# Mutating a minibinder against peptide-methionine (S)-S-oxide reductase

The target, a eukaryotic peptide-methionine (S)-S-oxide reductase: MSDNSNLATFAGGCFWGVEHYFKKEFGSKLLKTSTGYANGNTDKPSYREVCSGSSGYAEAVQLAFDPSKVSYEQLVTFFWRIHDPTTLNRQGNDVGTQYRSGVYYHTDEQRQVAEKVKEQVQKHFKNPITTEIVPFKNYFKAEDYHQDYLSNNPGGYCNHGFKW

The starting 90-residue minibinder: GRYALARIQPDMDEETAEDVFLFLEHVLKEAGALVSARTGVDPEKGYYAVYELKPGVDPDAILELLQRMAEKVEADVADIDLDVEIIDLN

The binder's first helix lay across target Trp16, Tyr47 and Arg48 and reached Asp94. Its second helix met the target helix bearing Asp144, Tyr145 and Tyr149. All structures and effects on binding here were computed, and none was measured. Each mutant was compared with the parent sequence, meaning the best design up to that point.

## Leucine 22 to tyrosine, phenylalanine 23 to leucine

In this model, the pair appeared to leave the binder far worse at binding. Binder Leu22 had rested on target Tyr47 and Arg48, and Phe23 among target Trp16, Tyr145, His146 and Tyr149. The mutant could not be placed reliably, so I can only suspect crowding at 22 or an underfilled aromatic pocket at 23.

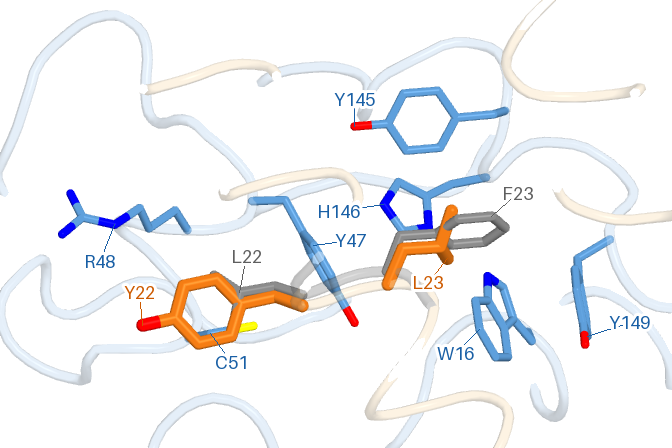
Binder positions 22 and 23 near target Trp16, Tyr47 and Tyr145, with old side chains gray, new ones orange and target residues blue. Dashes in these pictures mark polar contacts in a single prediction; the text goes by what most predictions agree on, which may be fewer bonds.

## Glutamate 15 to aspartate, glycine 32 to alanine

My read of this prediction was probably no real difference in affinity, and the parent stayed. The shorter binder Asp15 kept the salt bridge to target Arg48, losing a hydrogen bond to Ser46 but also an unfavorable approach to Glu49. Binder position 32 hardly met the target either way.

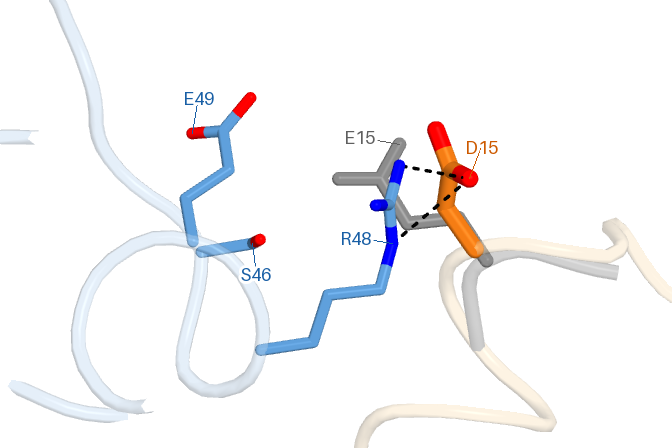
Binder glutamate 15 to aspartate, beside target Ser46, Arg48 and Glu49.

## Glutamate 30 to tryptophan, lysine 72 to leucine, aspartate 76 to tyrosine

This mutant's predicted grip loosened. Binder Trp30 spread beyond target Trp16 to Cys14, Leu150 and Tyr157, and Leu72 settled against target Tyr145. However, binder Tyr76 lacked the aspartate's hydrogen bonds to the backbone of target Asp144 and Tyr145, and binder Glu15 lost its salt bridge. The extra packing may not have repaid those polar losses.

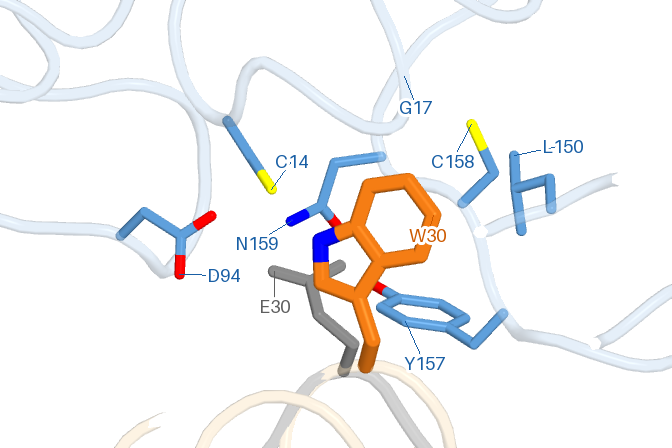
Binder glutamate 30 to tryptophan, near target Cys14, Leu150 and Tyr157.

## Phenylalanine 23 to isoleucine, glutamate 30 to alanine

The computed outcome was a greatly destabilized complex, with no dependable binding position. Both mutations shrank binder side chains that had touched target Trp16. This second loss of binder Phe23 suggested that the target's aromatic cluster prefers a ring, though neither replacement was tested alone.

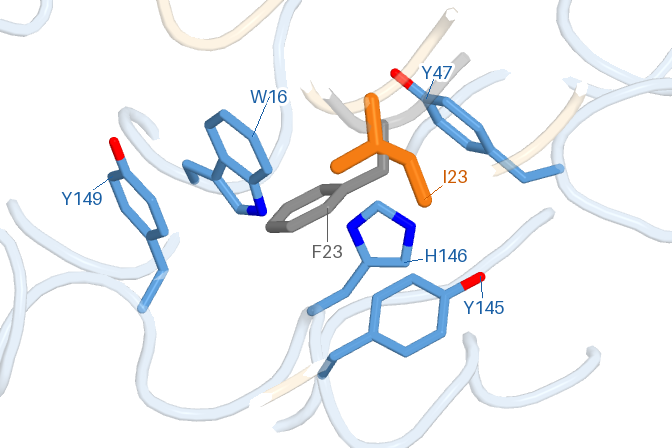
Binder phenylalanine 23 to isoleucine, among target Trp16, Tyr145, His146 and Tyr149.

## Histidine 26 to arginine, glutamate 30 to histidine

Predicted binding strength grew, and this mutant became the parent sequence. Binder His26 had simply leaned on target Trp16. Arg26 also reached target Cys14, hydrogen-bonded to Tyr47 and formed a salt bridge with Glu59. Binder His30 removed a negative charge near target Asp94 and hydrogen-bonded to the Tyr157 backbone. Both changes plausibly suited a patch mixing rings and acids.

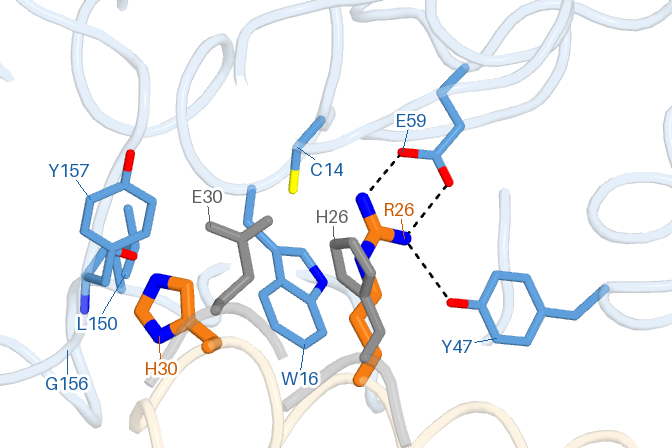
Binder histidine 26 to arginine and glutamate 30 to histidine, near target Trp16, Glu59 and Tyr157.

## Phenylalanine 21 to leucine, leucine 65 to arginine, lysine 72 to arginine

The modeled complex suggested tighter binding, and all three mutations were carried forward. Binder Lys72 had only grazed the target, whereas Arg72 hydrogen-bonded to target Asn152 and the backbone of Asp144 and Gln147, as a guanidinium group's multiple donors allow. Binder Arg65 added a bond to target Asn153. Position 21 made no lasting contact, so the arginines seemed the likelier contributors.

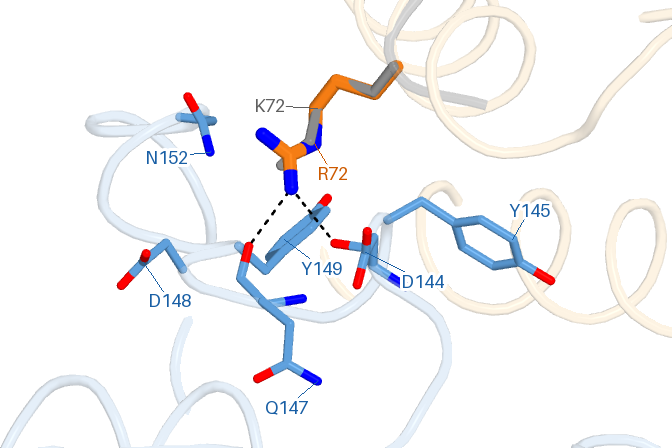
Binder lysine 72 to arginine, beside target Asp144, Gln147 and Asn152.

## Leucine 22 to methionine, glycine 32 to alanine

These mutations appeared to leave the binder worse at binding in the model. Binder Met22 kept leucine's contacts with target Tyr47 and Arg48 and added Cys51, while Ala32 stayed clear of the target. The contacts did not explain the loss.

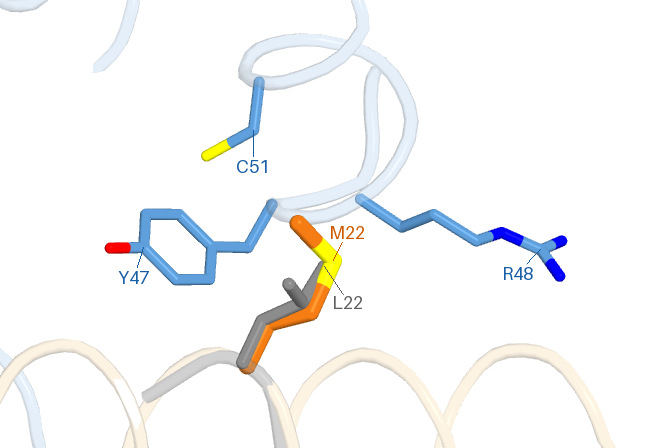
Binder leucine 22 to methionine, against target Tyr47, Arg48 and Cys51.

## Methionine 69 to tryptophan, aspartate 76 to isoleucine

I read this prediction as a probable large loss in affinity. Binder Trp69 added target Asn152 to methionine's contacts with Tyr149 and Asn153. Binder Ile76 still touched target Asp144 and Tyr145, but its side chain could not hydrogen-bond, and binder Arg72 lost its bonds to the target backbone too. Either mutation may have upset this polar network.

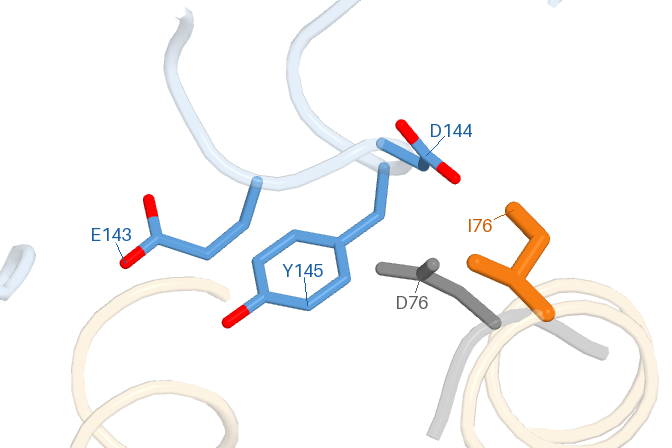
Binder aspartate 76 to isoleucine, beside target Glu143, Asp144 and Tyr145.

## Methionine 69 to glycine, leucine 89 to arginine

The modeled grip tightened, making this the new parent sequence. Binder Gly69 gave up methionine's packing on target Tyr149 and Asn153, and position 89 stayed off the interface. Elsewhere, binder Arg26 gained a hydrogen bond to target Tyr99, and binder Arg65 switched from target Asn153 to the Pro154 backbone. Less bulk perhaps let the helices reseat, but the contacts gave no clear explanation.

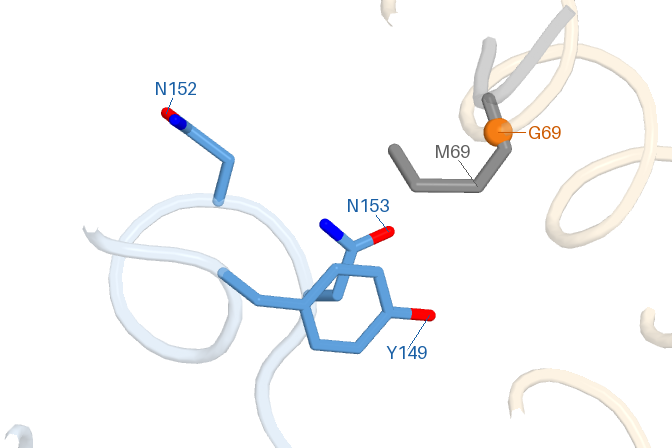
Binder methionine 69 to glycine, opposite target Tyr149, Asn152 and Asn153.

## Glutamate 18 to tyrosine, alanine 31 to phenylalanine, arginine 72 to phenylalanine

The predicted outcome was a severely destabilized complex. Binder Tyr18 forfeited a salt bridge to target Arg48, although binder Glu14 picked one up. Binder Phe72 still lay on target Tyr145 and Tyr149 but lost arginine's bonds to the Tyr145 and Gln147 backbone, and Phe31 merely brushed target Tyr157. Rings seemed poor substitutes for these polar contacts.

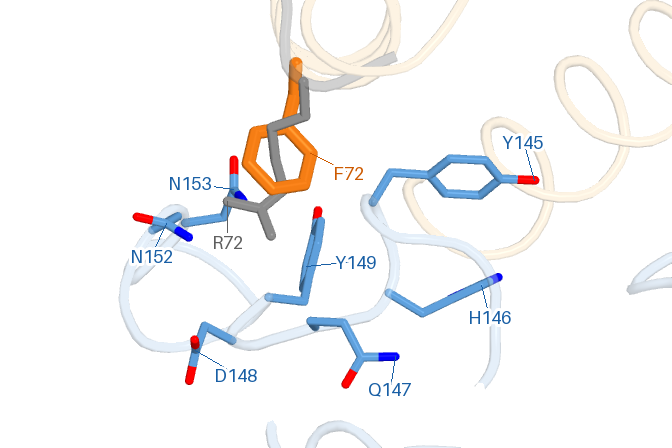
Binder arginine 72 to phenylalanine, near target Tyr145, Gln147 and Tyr149.

## Glutamate 14 to isoleucine, arginine 65 to tyrosine

Computed binding strength persisted at about the same level, and the parent was retained. Binder Tyr65 lost arginine's bond to the target Pro154 backbone, and Ile14 lost a glancing contact with target Arg48. Both positions looked peripheral.

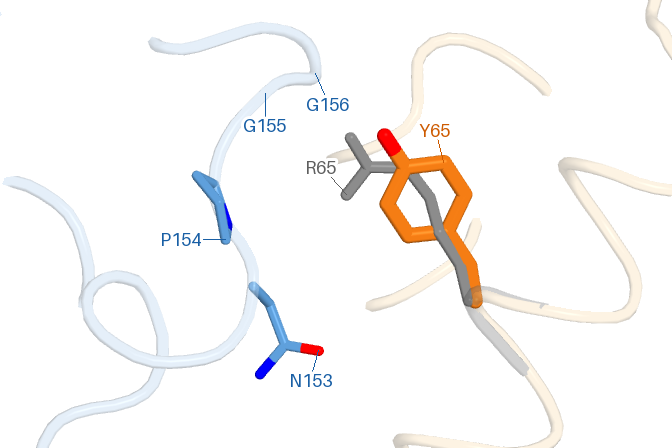
Binder arginine 65 to tyrosine, beside the target loop from Asn153 to Gly156.

## Aspartate 19 to serine, arginine 65 to leucine

The modeled complex pointed to tighter binding, and both mutations entered the parent sequence. Binder Ser19 kept aspartate's hydrogen bond to the target Arg48 backbone without placing a negative charge near Glu143, and binder Phe23 now reached target Tyr47. Restoring binder Leu65 gave up the bond to target Pro154. Relief of repulsion at 19 is my inference, though it was not isolated.

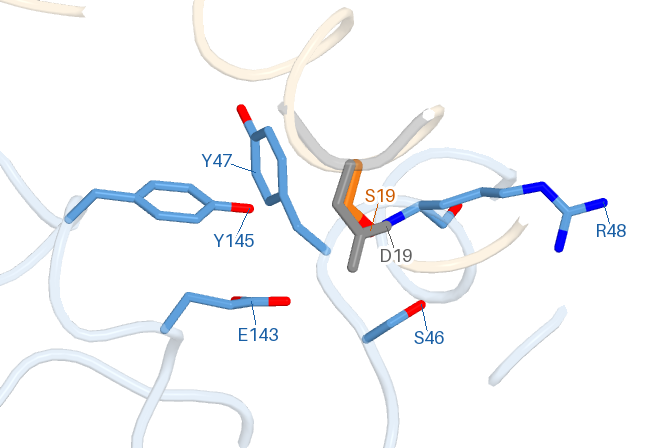
Binder aspartate 19 to serine, near target Tyr47, Arg48 and Glu143.

## Arginine 26 to tryptophan, lysine 29 to histidine

In the model, this pair seemed to make the binder much worse at binding. Binder Arg26 and Lys29 had both formed salt bridges with target Asp94. Trp26 packed broadly but lost that bridge and the bond to target Tyr99, while His29 offered Asp94 only a hydrogen bond. Losing both positive charges beside the acid probably hurt.

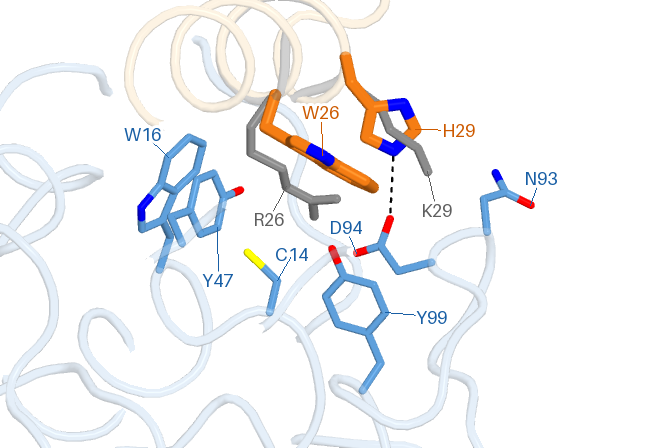
Binder arginine 26 to tryptophan and lysine 29 to histidine, around target Trp16, Asp94 and Tyr99.

## Serine 19 to alanine, arginine 26 to glutamine

My read here was a probable loss in predicted affinity. Binder Ala19 touched target Arg48 but had no hydroxyl to bond with its backbone. The shorter, neutral binder Gln26 kept only target Trp16, losing Cys14, Asp94 and Tyr99. Either loss could have been responsible.

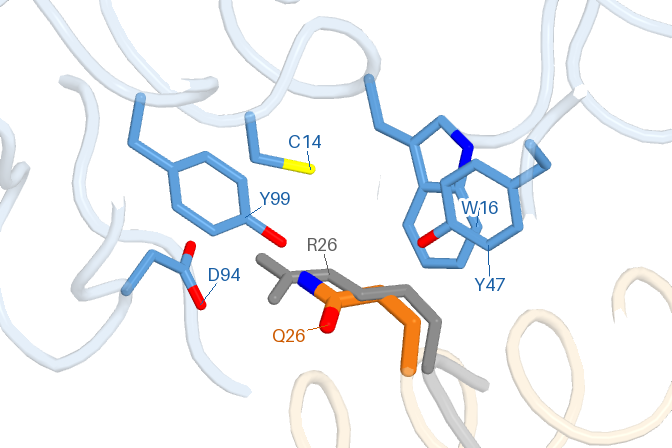
Binder arginine 26 to glutamine, near target Trp16, Asp94 and Tyr99.

## Glutamate 15 to leucine, glutamate 18 to aspartate, arginine 68 to methionine

The predicted grip neither tightened nor loosened appreciably, so the parent stood. Binder Leu15 traded its polar contacts for packing on target Arg48 and Glu49. Binder Asp18 kept its salt bridge to Arg48 and binder Glu14 supplied another, perhaps compensating. Position 68 remained marginal.

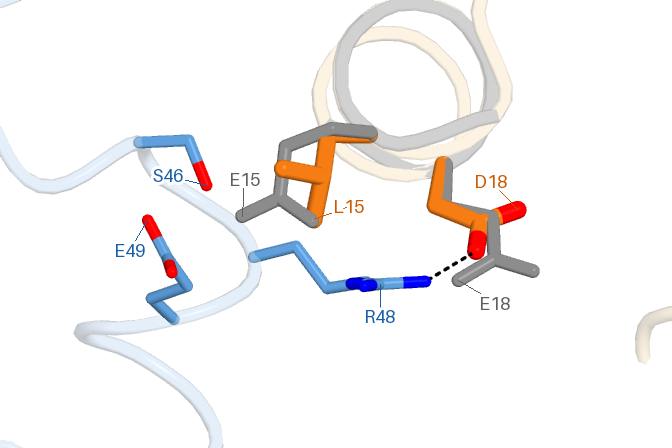
Binder glutamate 15 to leucine and glutamate 18 to aspartate, beside target Ser46, Arg48 and Glu49.

## Leucine 22 to aspartate, arginine 72 to alanine, valine 73 to threonine

The computed outcome was a strongly destabilized complex. Binder Asp22 gained a salt bridge to target Arg48 but lost Cys51 and put a charge against Tyr47. Binder Ala72 shed arginine's backbone bonds and most of its packing, while Thr73 still touched target Tyr145. Binder Arg26 also lost target Asp94, so the damage may have had several sources.

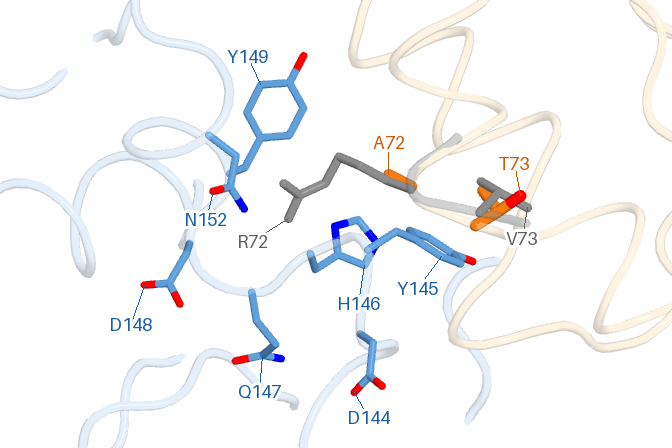
Binder arginine 72 to alanine and valine 73 to threonine, near target Tyr145, Gln147 and Tyr149.

## What this target wants from a binder

The best design came from the mutant pairing aspartate 19 to serine with arginine 65 to leucine: GRYALARIQPDMDEETAESVLLFLERVLKHAGALVSARTGVDPEKGYYAVYELKPGVDPDAILELLQRGAERVEADVADIDLDVEIIDRN

It was predicted to bind far better than the start, with a confidently modeled interface. It differed by Ser19, Leu21, Arg26, His30, Gly69, Arg72 and Arg89.

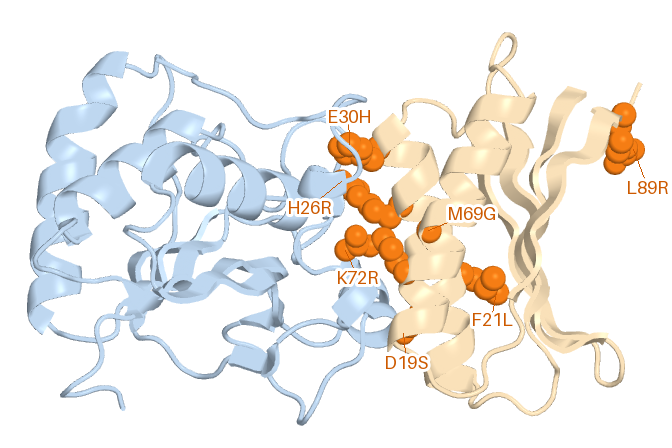
The final complex, with the target pale blue, the binder pale orange and side chains differing from the start as orange spheres.

Because mutations came in groups, these preferences are inferences. The predictions favored a hydrophobic center, with binder Phe23 in the target's aromatic cluster, Leu22 on target Tyr47, and valines 20, 73 and 77 on target Tyr145. Around it they favored positive binder Arg26 and Lys29 at target Asp94, and an acid such as binder Glu18 at target Arg48. They also favored hydrogen bonds to the target backbone from binder Ser19, His30, Arg72 and Asp76.

Binder positions 14, 15, 65 and 68 looked tolerant, and 69 needed no side chain. The predictions argued against shrinking Phe23, replacing Leu22, placing acids near target Asp94 or Glu143, and trading the polar contacts at binder positions 26, 72 and 76 for hydrophobic bulk.